Editing a nanobody against an ANTAR domain-containing protein

The target, an ANTAR domain-containing protein from Streptomycetaceae, has the sequence: MDIPRRLIELQRAVEAADNRYRSNAGENATVALAVWSDATAALVQGITDCAEEQGVPRREVERALEQAMRPPLPLD

The starting binder, a nanobody of 123 residues, has the sequence: QVQLQESGGGLVQAGSSLRLACAATGSSLSSYVVGWYRQAPGKQRGMVAIILPDGGTNYADSVKGRFTISRDNAKNTVYLQMNSLKPEDTATYYCHAVRRREDSPIGGADSYWGQGTQVTVSS

The two are predicted to dock like this:
């Protein structure tokens, strides 16, 4: 299935905020966690909306998003 | 599945204290990042305080030193103690719980919001 570009962008925002949280301490980690929490809420809602619109389980949308996020496998 | 219910809001005078509670059913909050957020009319919802599963906490600058978030796992409840309340603290306060799903490599998070409780601080 085709995944809306918005879901890909939200997943990237979640990943970026998660990396920032793990790489920081104090108030920078707090900002990253707030961003992560907000981005995650938007992503969960977007996945739910997409699944409803396409008449498929949420896990099918999640799997398709995972596939859309993966780069081609490297040879090494 | 988690259901969240906020309580403890009300109308108080400036300088007063209130204690908000966010009680959960369906699943334990112990593995969740739990936060209190607030939204005043015409404004975007903003983070007030968060508590991590390991007990770490963090606060918005506007509430540091006045608000304390805490967790009681035996009651499956997260609290926000709000002291020295100001009219600027007037808002609907929401509880939010989020965690990454353990087996979900992409897009897999459990995220739940409560219905909100109103806090009004008069001068």
């Amino acid at each position: 299935m085709d995944i809306p570009r918005r879901l890909i962008e939200l997943q990237r925002a979640v990943e970026a905020a998660d990396n920032r949280y793990r790489s920081n301490a104090g108030e920078n980690a707090t900002v990253a966690l707030a961003v992560w929490s907000d981005a995650t809420a938007a992503l969960v809602q977007g996945i739910t909306d997409c699944a409803e619109e396409q008449g498929v389980p949420r896990r099918e949308v999640e799997r398709a998003l995972e596939q859309a996020m993966r780069p081609p496998l490297p040879l090494d | 599945q988690v259901q969240l219910q906020e309580s403890g809001g009300g109308l108080v005078q400036a300088g007063s204290s209130l204690r908000l509670a966010c009680a959960a059913t369906g699943s334990s909050l112990s593995s969740y990042v739990v936060g209190w957020y607030r939204q005043a009319p015409g404004k975007q919802r903003g983070m007030v305080a968060i508590i991590l599963p390991d007990g770490g906490t963090n606060y918005a600058d506007s509430v540091k030193g006045r608000f304390t978030i805490s967790r009681d796992n035996a009651k499956n409840t997260v609290y926000l103690q709000m002291n020295s309340l100001k009219p600027e603290d007037t808002a609907t306060y929401y509880c939010h719980a989020v965690r990454r799903r353990e087996d979900s490599p992409i897009g897999g998070a459990d995220s739940y919001w409560g219905q909100g409780t109103q806090v009004t601080v008069s001068s």

The site is a helical surface of the target. It includes Q11, V14, E15, D18, Y21 and R22, together with a stretch from T30 to Q45 that contains L33, A34, W36, S37, D38 and A41. Residues are numbered sequentially along each chain, with no antibody numbering scheme. All structures and effects described here come from computation, and none has been measured by experiment.

Each step edits the baseline, the best design so far, and is compared with it. The first baseline is the starting nanobody, for which the modelling finds no reliable placement on the target.

Step 1 is P105V, in the binder's third hypervariable loop, CDR3. In silico, it should not alter affinity for the target. Valine frees the backbone from the constraint of the proline ring, but the binder has no dependable pose with either residue. The baseline stays.

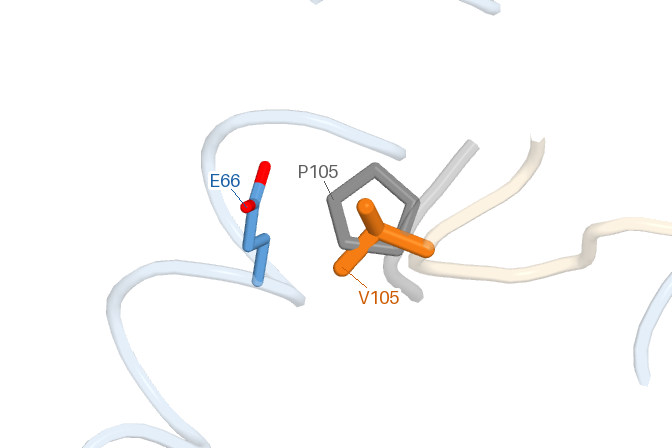
P105V is shown near target E66, with the old side chain in gray, the new one in orange and target residues in blue. These views use one predicted model apiece and draw its polar contacts as dashes; the text follows the consensus of the predictions, so the two can differ.

Step 2 combines P105Y and S111F, both in CDR3, and the predicted result is worse binding. Two small residues give way to aromatic rings, yet the placement remains uncertain. No contacts explain the loss, and neither edit can be blamed individually. Both are dropped.

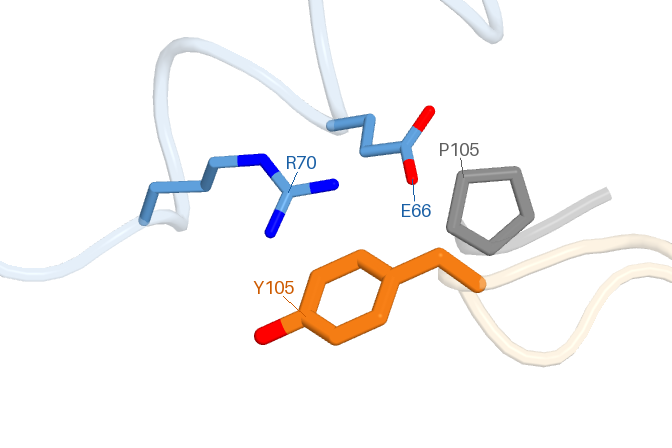
P105Y is shown with target residues E66 and R70.

Step 3 puts R101M into CDR3, giving a binder predicted to be on par with the baseline. Methionine keeps a long, flexible side chain while removing a positive charge. This does not settle the binder on the target, and arginine is retained.

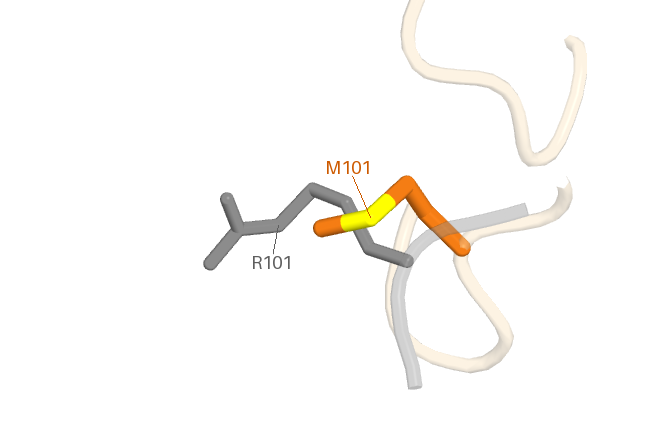
R101M is shown with the old binder laid onto the new pose and no target residue close enough to draw.

Step 4 is P105K, which in silico should leave affinity unchanged. A positive charge at this CDR3 position does no more to define a pose than hydrophobic valine did, so proline remains.

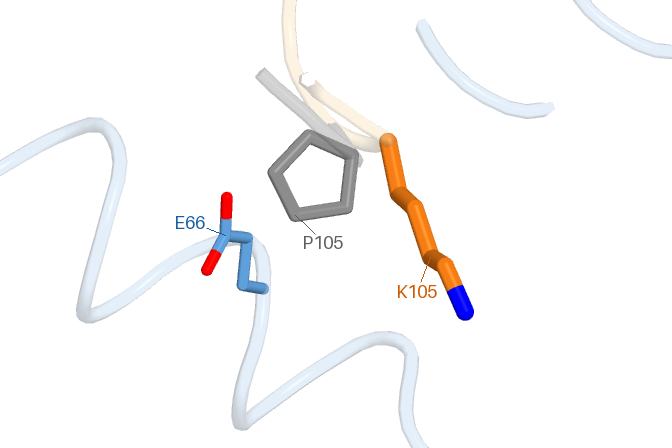
P105K is shown with target residue E66.

Step 5 makes V33Y in the binder's CDR1, and the prediction is poorer binding. A compact branched side chain becomes a large ring with a hydroxyl group. The added bulk may be hard to accommodate, although neither version docks reliably enough to show this. Valine is kept.

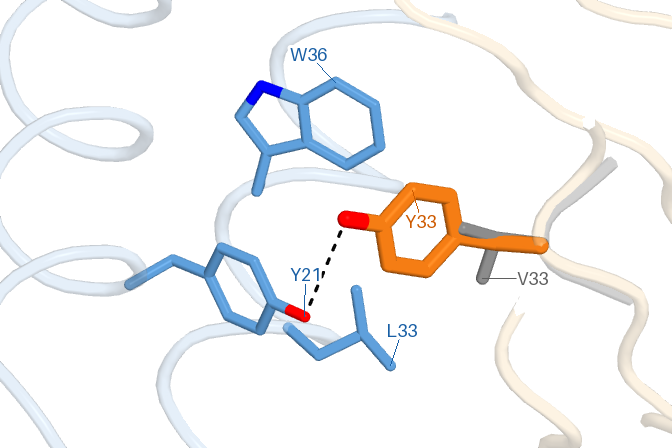
V33Y is shown with target residues Y21, L33 and W36.

Step 6 introduces N58T in CDR2, and the modelled binder is about as good as the baseline. Threonine is polar like asparagine, but branches close to the backbone. The pose is still unresolved, and the edit is set aside.

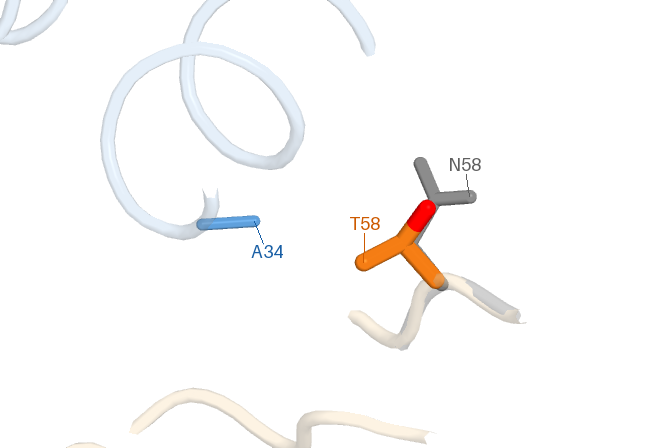
N58T is shown with target A34, the old binder laid onto the new pose.

Step 7 pairs N58A in CDR2 with S104Y in CDR3. In silico, the pair should not alter affinity. One edit removes an amide and the other adds an aromatic ring, with no trustworthy contacts before or after. Their separate effects are unknown, and neither is kept.

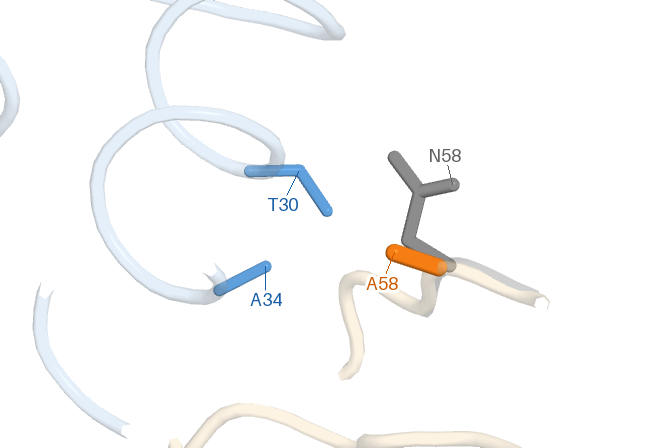
N58A is shown with target T30 and A34, the old binder laid onto the new pose.

Step 8 is I106L, in CDR3, and the forecast is no change in binding. Leucine has the same size and hydrophobic character as isoleucine and differs in where it branches. The binder's position stays uncertain, and the baseline stands.

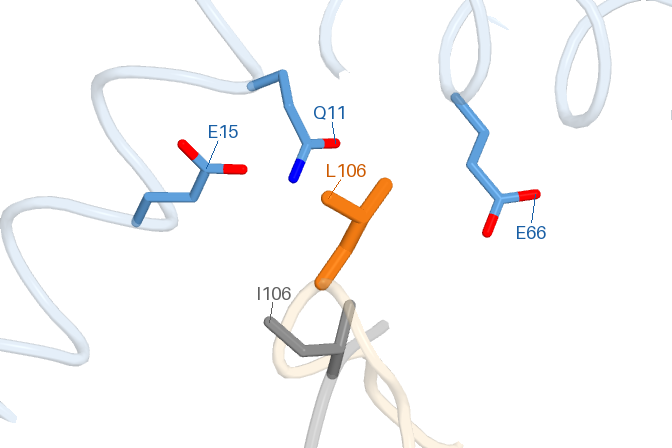
I106L is shown with target Q11, E15 and E66, the old binder laid onto the new pose.

Step 9 places R100Y in CDR3, and the resulting design is expected to match the baseline. A charged side chain becomes a neutral aromatic one, but without a credible pose neither can be assigned a partner on the target. Arginine stays.

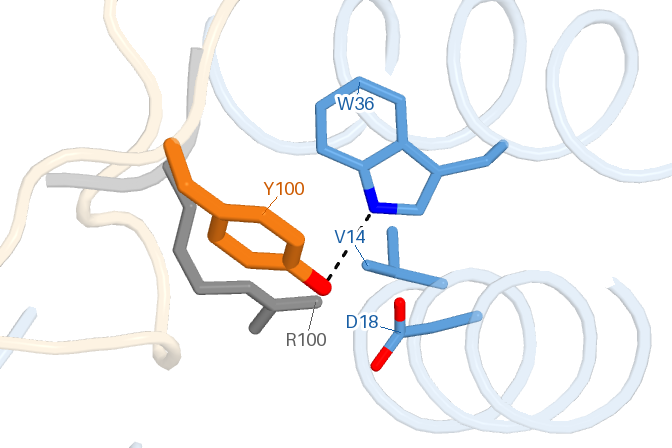
R100Y is shown with target residues V14, D18 and W36.

Step 10 is R100S, which in silico should make no difference to affinity. Serine removes both the charge and most of the side chain, and it is not adopted. With the docking unresolved, such a tie says little about what the position could contribute in a defined complex.

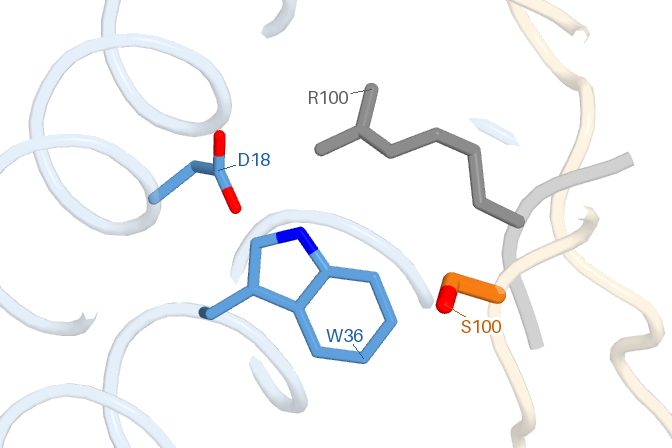
R100S is shown with target residues D18 and W36.

Step 11 makes G107T in CDR3, and predicted binding is again unchanged. Threonine restricts a backbone that glycine leaves flexible, but no consistent placement follows. Glycine is retained.

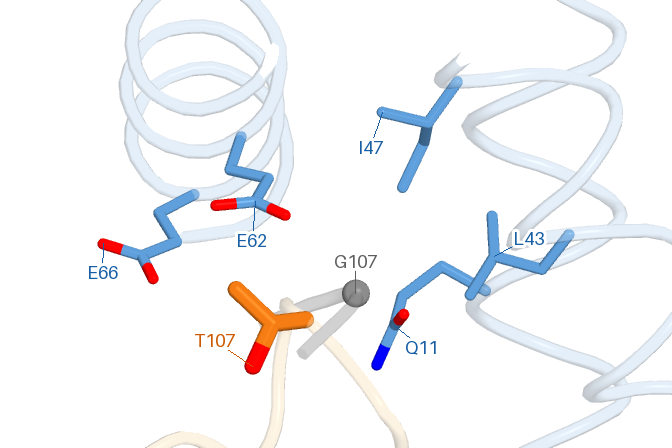
G107T is shown with target residues Q11, L43, I47, E62 and E66.

Step 12 puts I106N into CDR3, giving what is predicted to be a better binder than the baseline. The design now has a pose whose contacts can be read, although N106 itself makes no steady contact with the target. Since leucine changed nothing here, one possible inference is that a polar residue suits this part of the loop better than a hydrophobic one, perhaps by favoring a different loop shape. The contacts do not establish the cause. I106N enters the baseline.

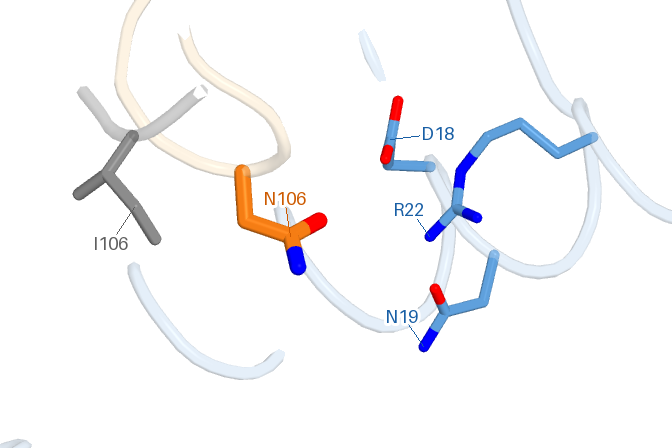
I106N is shown with target D18, N19 and R22, the old binder laid onto the new pose.

Step 13 is R99K, in CDR3. In silico, it should not alter affinity. Both side chains are long and positive, and both only graze target W36. Next door, binder R100 gains a contact with target L33, but this brings no overall advantage. The baseline keeps R99.

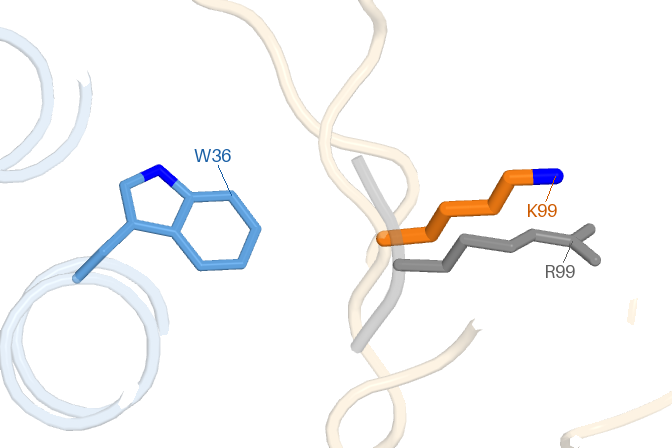
R99K is shown with target residue W36.

Step 14 applies R100Y to the baseline carrying N106, and the prediction is no change in binding. Binder R100 forms a salt bridge with target D18 and lies against target Y21 and W36, but it also sits near the like charge of target R22. Tyrosine keeps the contacts with both rings, packs against D18 and replaces the salt bridge with a hydrogen bond.

Elsewhere, binder R45 gains a hydrogen bond to target Q45, while binder N58 loses its packing against target A34. The tie plausibly reflects a trade in which tyrosine gives up a charge attraction and also escapes a repulsion. Arginine remains in the baseline.

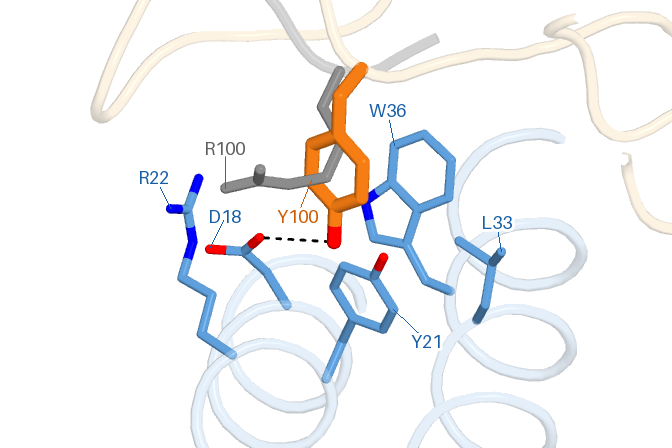
R100Y is shown with target residues D18, Y21, R22, L33 and W36.

Step 15 introduces A109G in CDR3, and the modelled binder is far better than the baseline. Alanine rests against target W36, whereas glycine, lacking the methyl group, hardly reaches it. The gains appear elsewhere. Two framework residues of the binder form hydrogen bonds, Y37 to target D38 and R45 to target Q45, and binder R100 now packs against target L33. Binder N58 loses its packing against target A34.

A reasonable inference is that removing the methyl group, or allowing new backbone angles, lets the loop fit around W36 and the framework seat more closely. A local contact can thus be worth giving up when the wider interface benefits. A109G is carried forward.

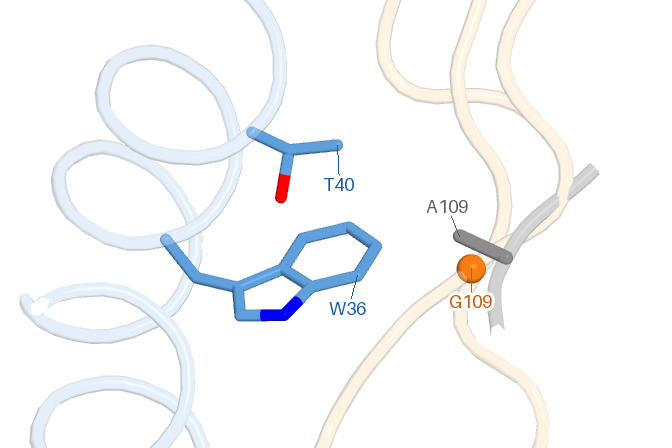
A109G is shown with target residues W36 and T40.

Step 16 combines L52V and N58V, both in CDR2. In silico, the pair should raise affinity for the target. The shorter valine at binder position 52 keeps leucine's contacts with target T30 and L33. At position 58, asparagine only brushes target A34, whereas valine packs against both A34 and target V31.

This patch of the target is largely nonpolar, so compact hydrophobic side chains plausibly suit it better than an amide does. Threonine and alanine at position 58 showed no benefit, but those designs lacked a defined pose. Neither valine is tested alone, so the credit belongs to the pair, and both join the baseline.

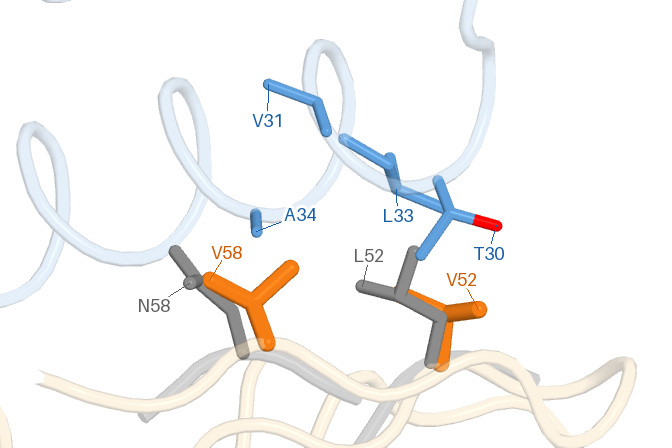
L52V and N58V are shown with target residues T30, V31, L33 and A34.

Step 17 makes V52F in CDR2, and the prediction is far worse binding. Phenylalanine keeps the contacts with target T30 and L33 and extends to target A34, while binder N106 gains packing against target E15. However, binder I50 loses its contact with target A34, binder V58 loses target V31, and the hydrogen bond from binder Y37 to target D38 disappears.

The ring seems to take up space its neighbors need, shifting the binder on the helix. Leucine and valine both fit here, which points to size and shape as the difficulty. V52 is kept.

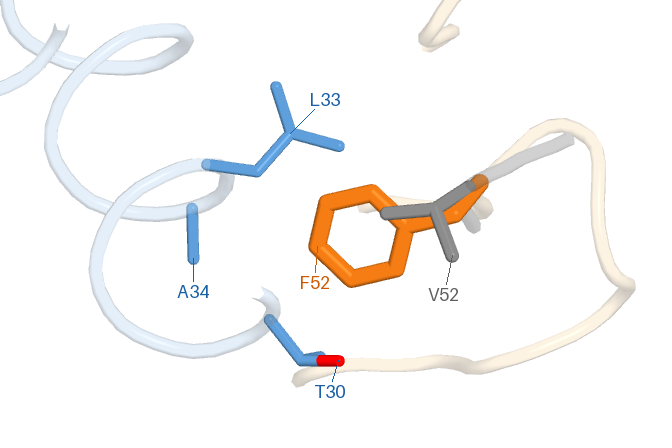
V52F is shown with target residues T30, L33 and A34.

Step 18 puts V33F into CDR1, giving a binder predicted to be much poorer than the baseline. Valine sits against target L33 and S37, and phenylalanine adds target W36. Binder I50 also gains a contact with target S37, and binder S111 with target V44. Against this, binder R45 loses its hydrogen bond to target Q45, binder R100 leaves target L33, and the backbone hydrogen bond between binder E102 and target R22 breaks.

Hydrogen bonds fail at both ends of the site, suggesting that a ring near its center pushes the partners out of alignment. The setback with tyrosine in step 5 is consistent with this. Valine is retained.

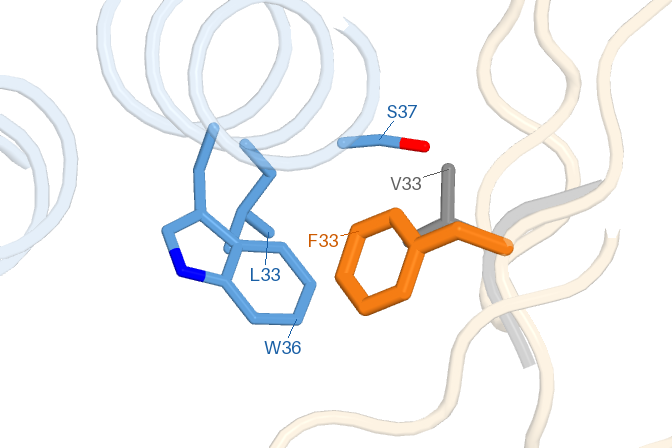
V33F is shown with target residues L33, W36 and S37.

The best design is the one from step 16, carrying L52V, N58V, I106N and A109G. It is predicted to bind far better than the starting nanobody, although its modelled interface is only moderately confident.

Its sequence is: QVQLQESGGGLVQAGSSLRLACAATGSSLSSYVVGWYRQAPGKQRGMVAIIVPDGGTVYADSVKGRFTISRDNAKNTVYLQMNSLKPEDTATYYCHAVRRREDSPNGGGDSYWGQGTQVTVSS

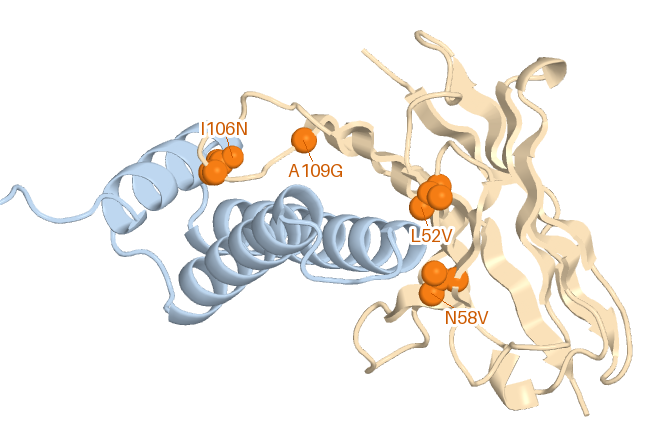
The final complex is shown with the target in pale blue, the binder in pale orange and the side chains that differ from the start as orange spheres.

For this target, the predictions favor compact hydrophobic side chains along the helix running from T30 to S37. Binder V33 meets target L33 and S37, while binder I50, V52 and V58 together cover target T30, V31, L33 and A34. Binder V98 continues the packing over target W36, S37 and T40. Further along, binder Y37, H96 and W113 surround target A41, and binder Y37 and R45 supply hydrogen bonds to target D38 and Q45. Of these positions, only 33, 52 and 58 are probed by edits.

In CDR3, the models favor a polar asparagine at 106 and glycine at 109, apparently for their effect on how the loop sits. In the final complex, this loop makes backbone hydrogen bonds from binder E102, N106 and G107 to target R22, Q11 and W36, respectively. Binder position 100 accepts either arginine or tyrosine, each able to lie against target Y21 and W36 while offering a polar group to target D18.

What the predictions disfavor most clearly is aromatic bulk at binder positions 33 and 52. Phenylalanine at either position touches more of the target, yet the design loses packing and hydrogen bonds elsewhere. The favored side chains are those small enough to let the whole binding face settle against the helices.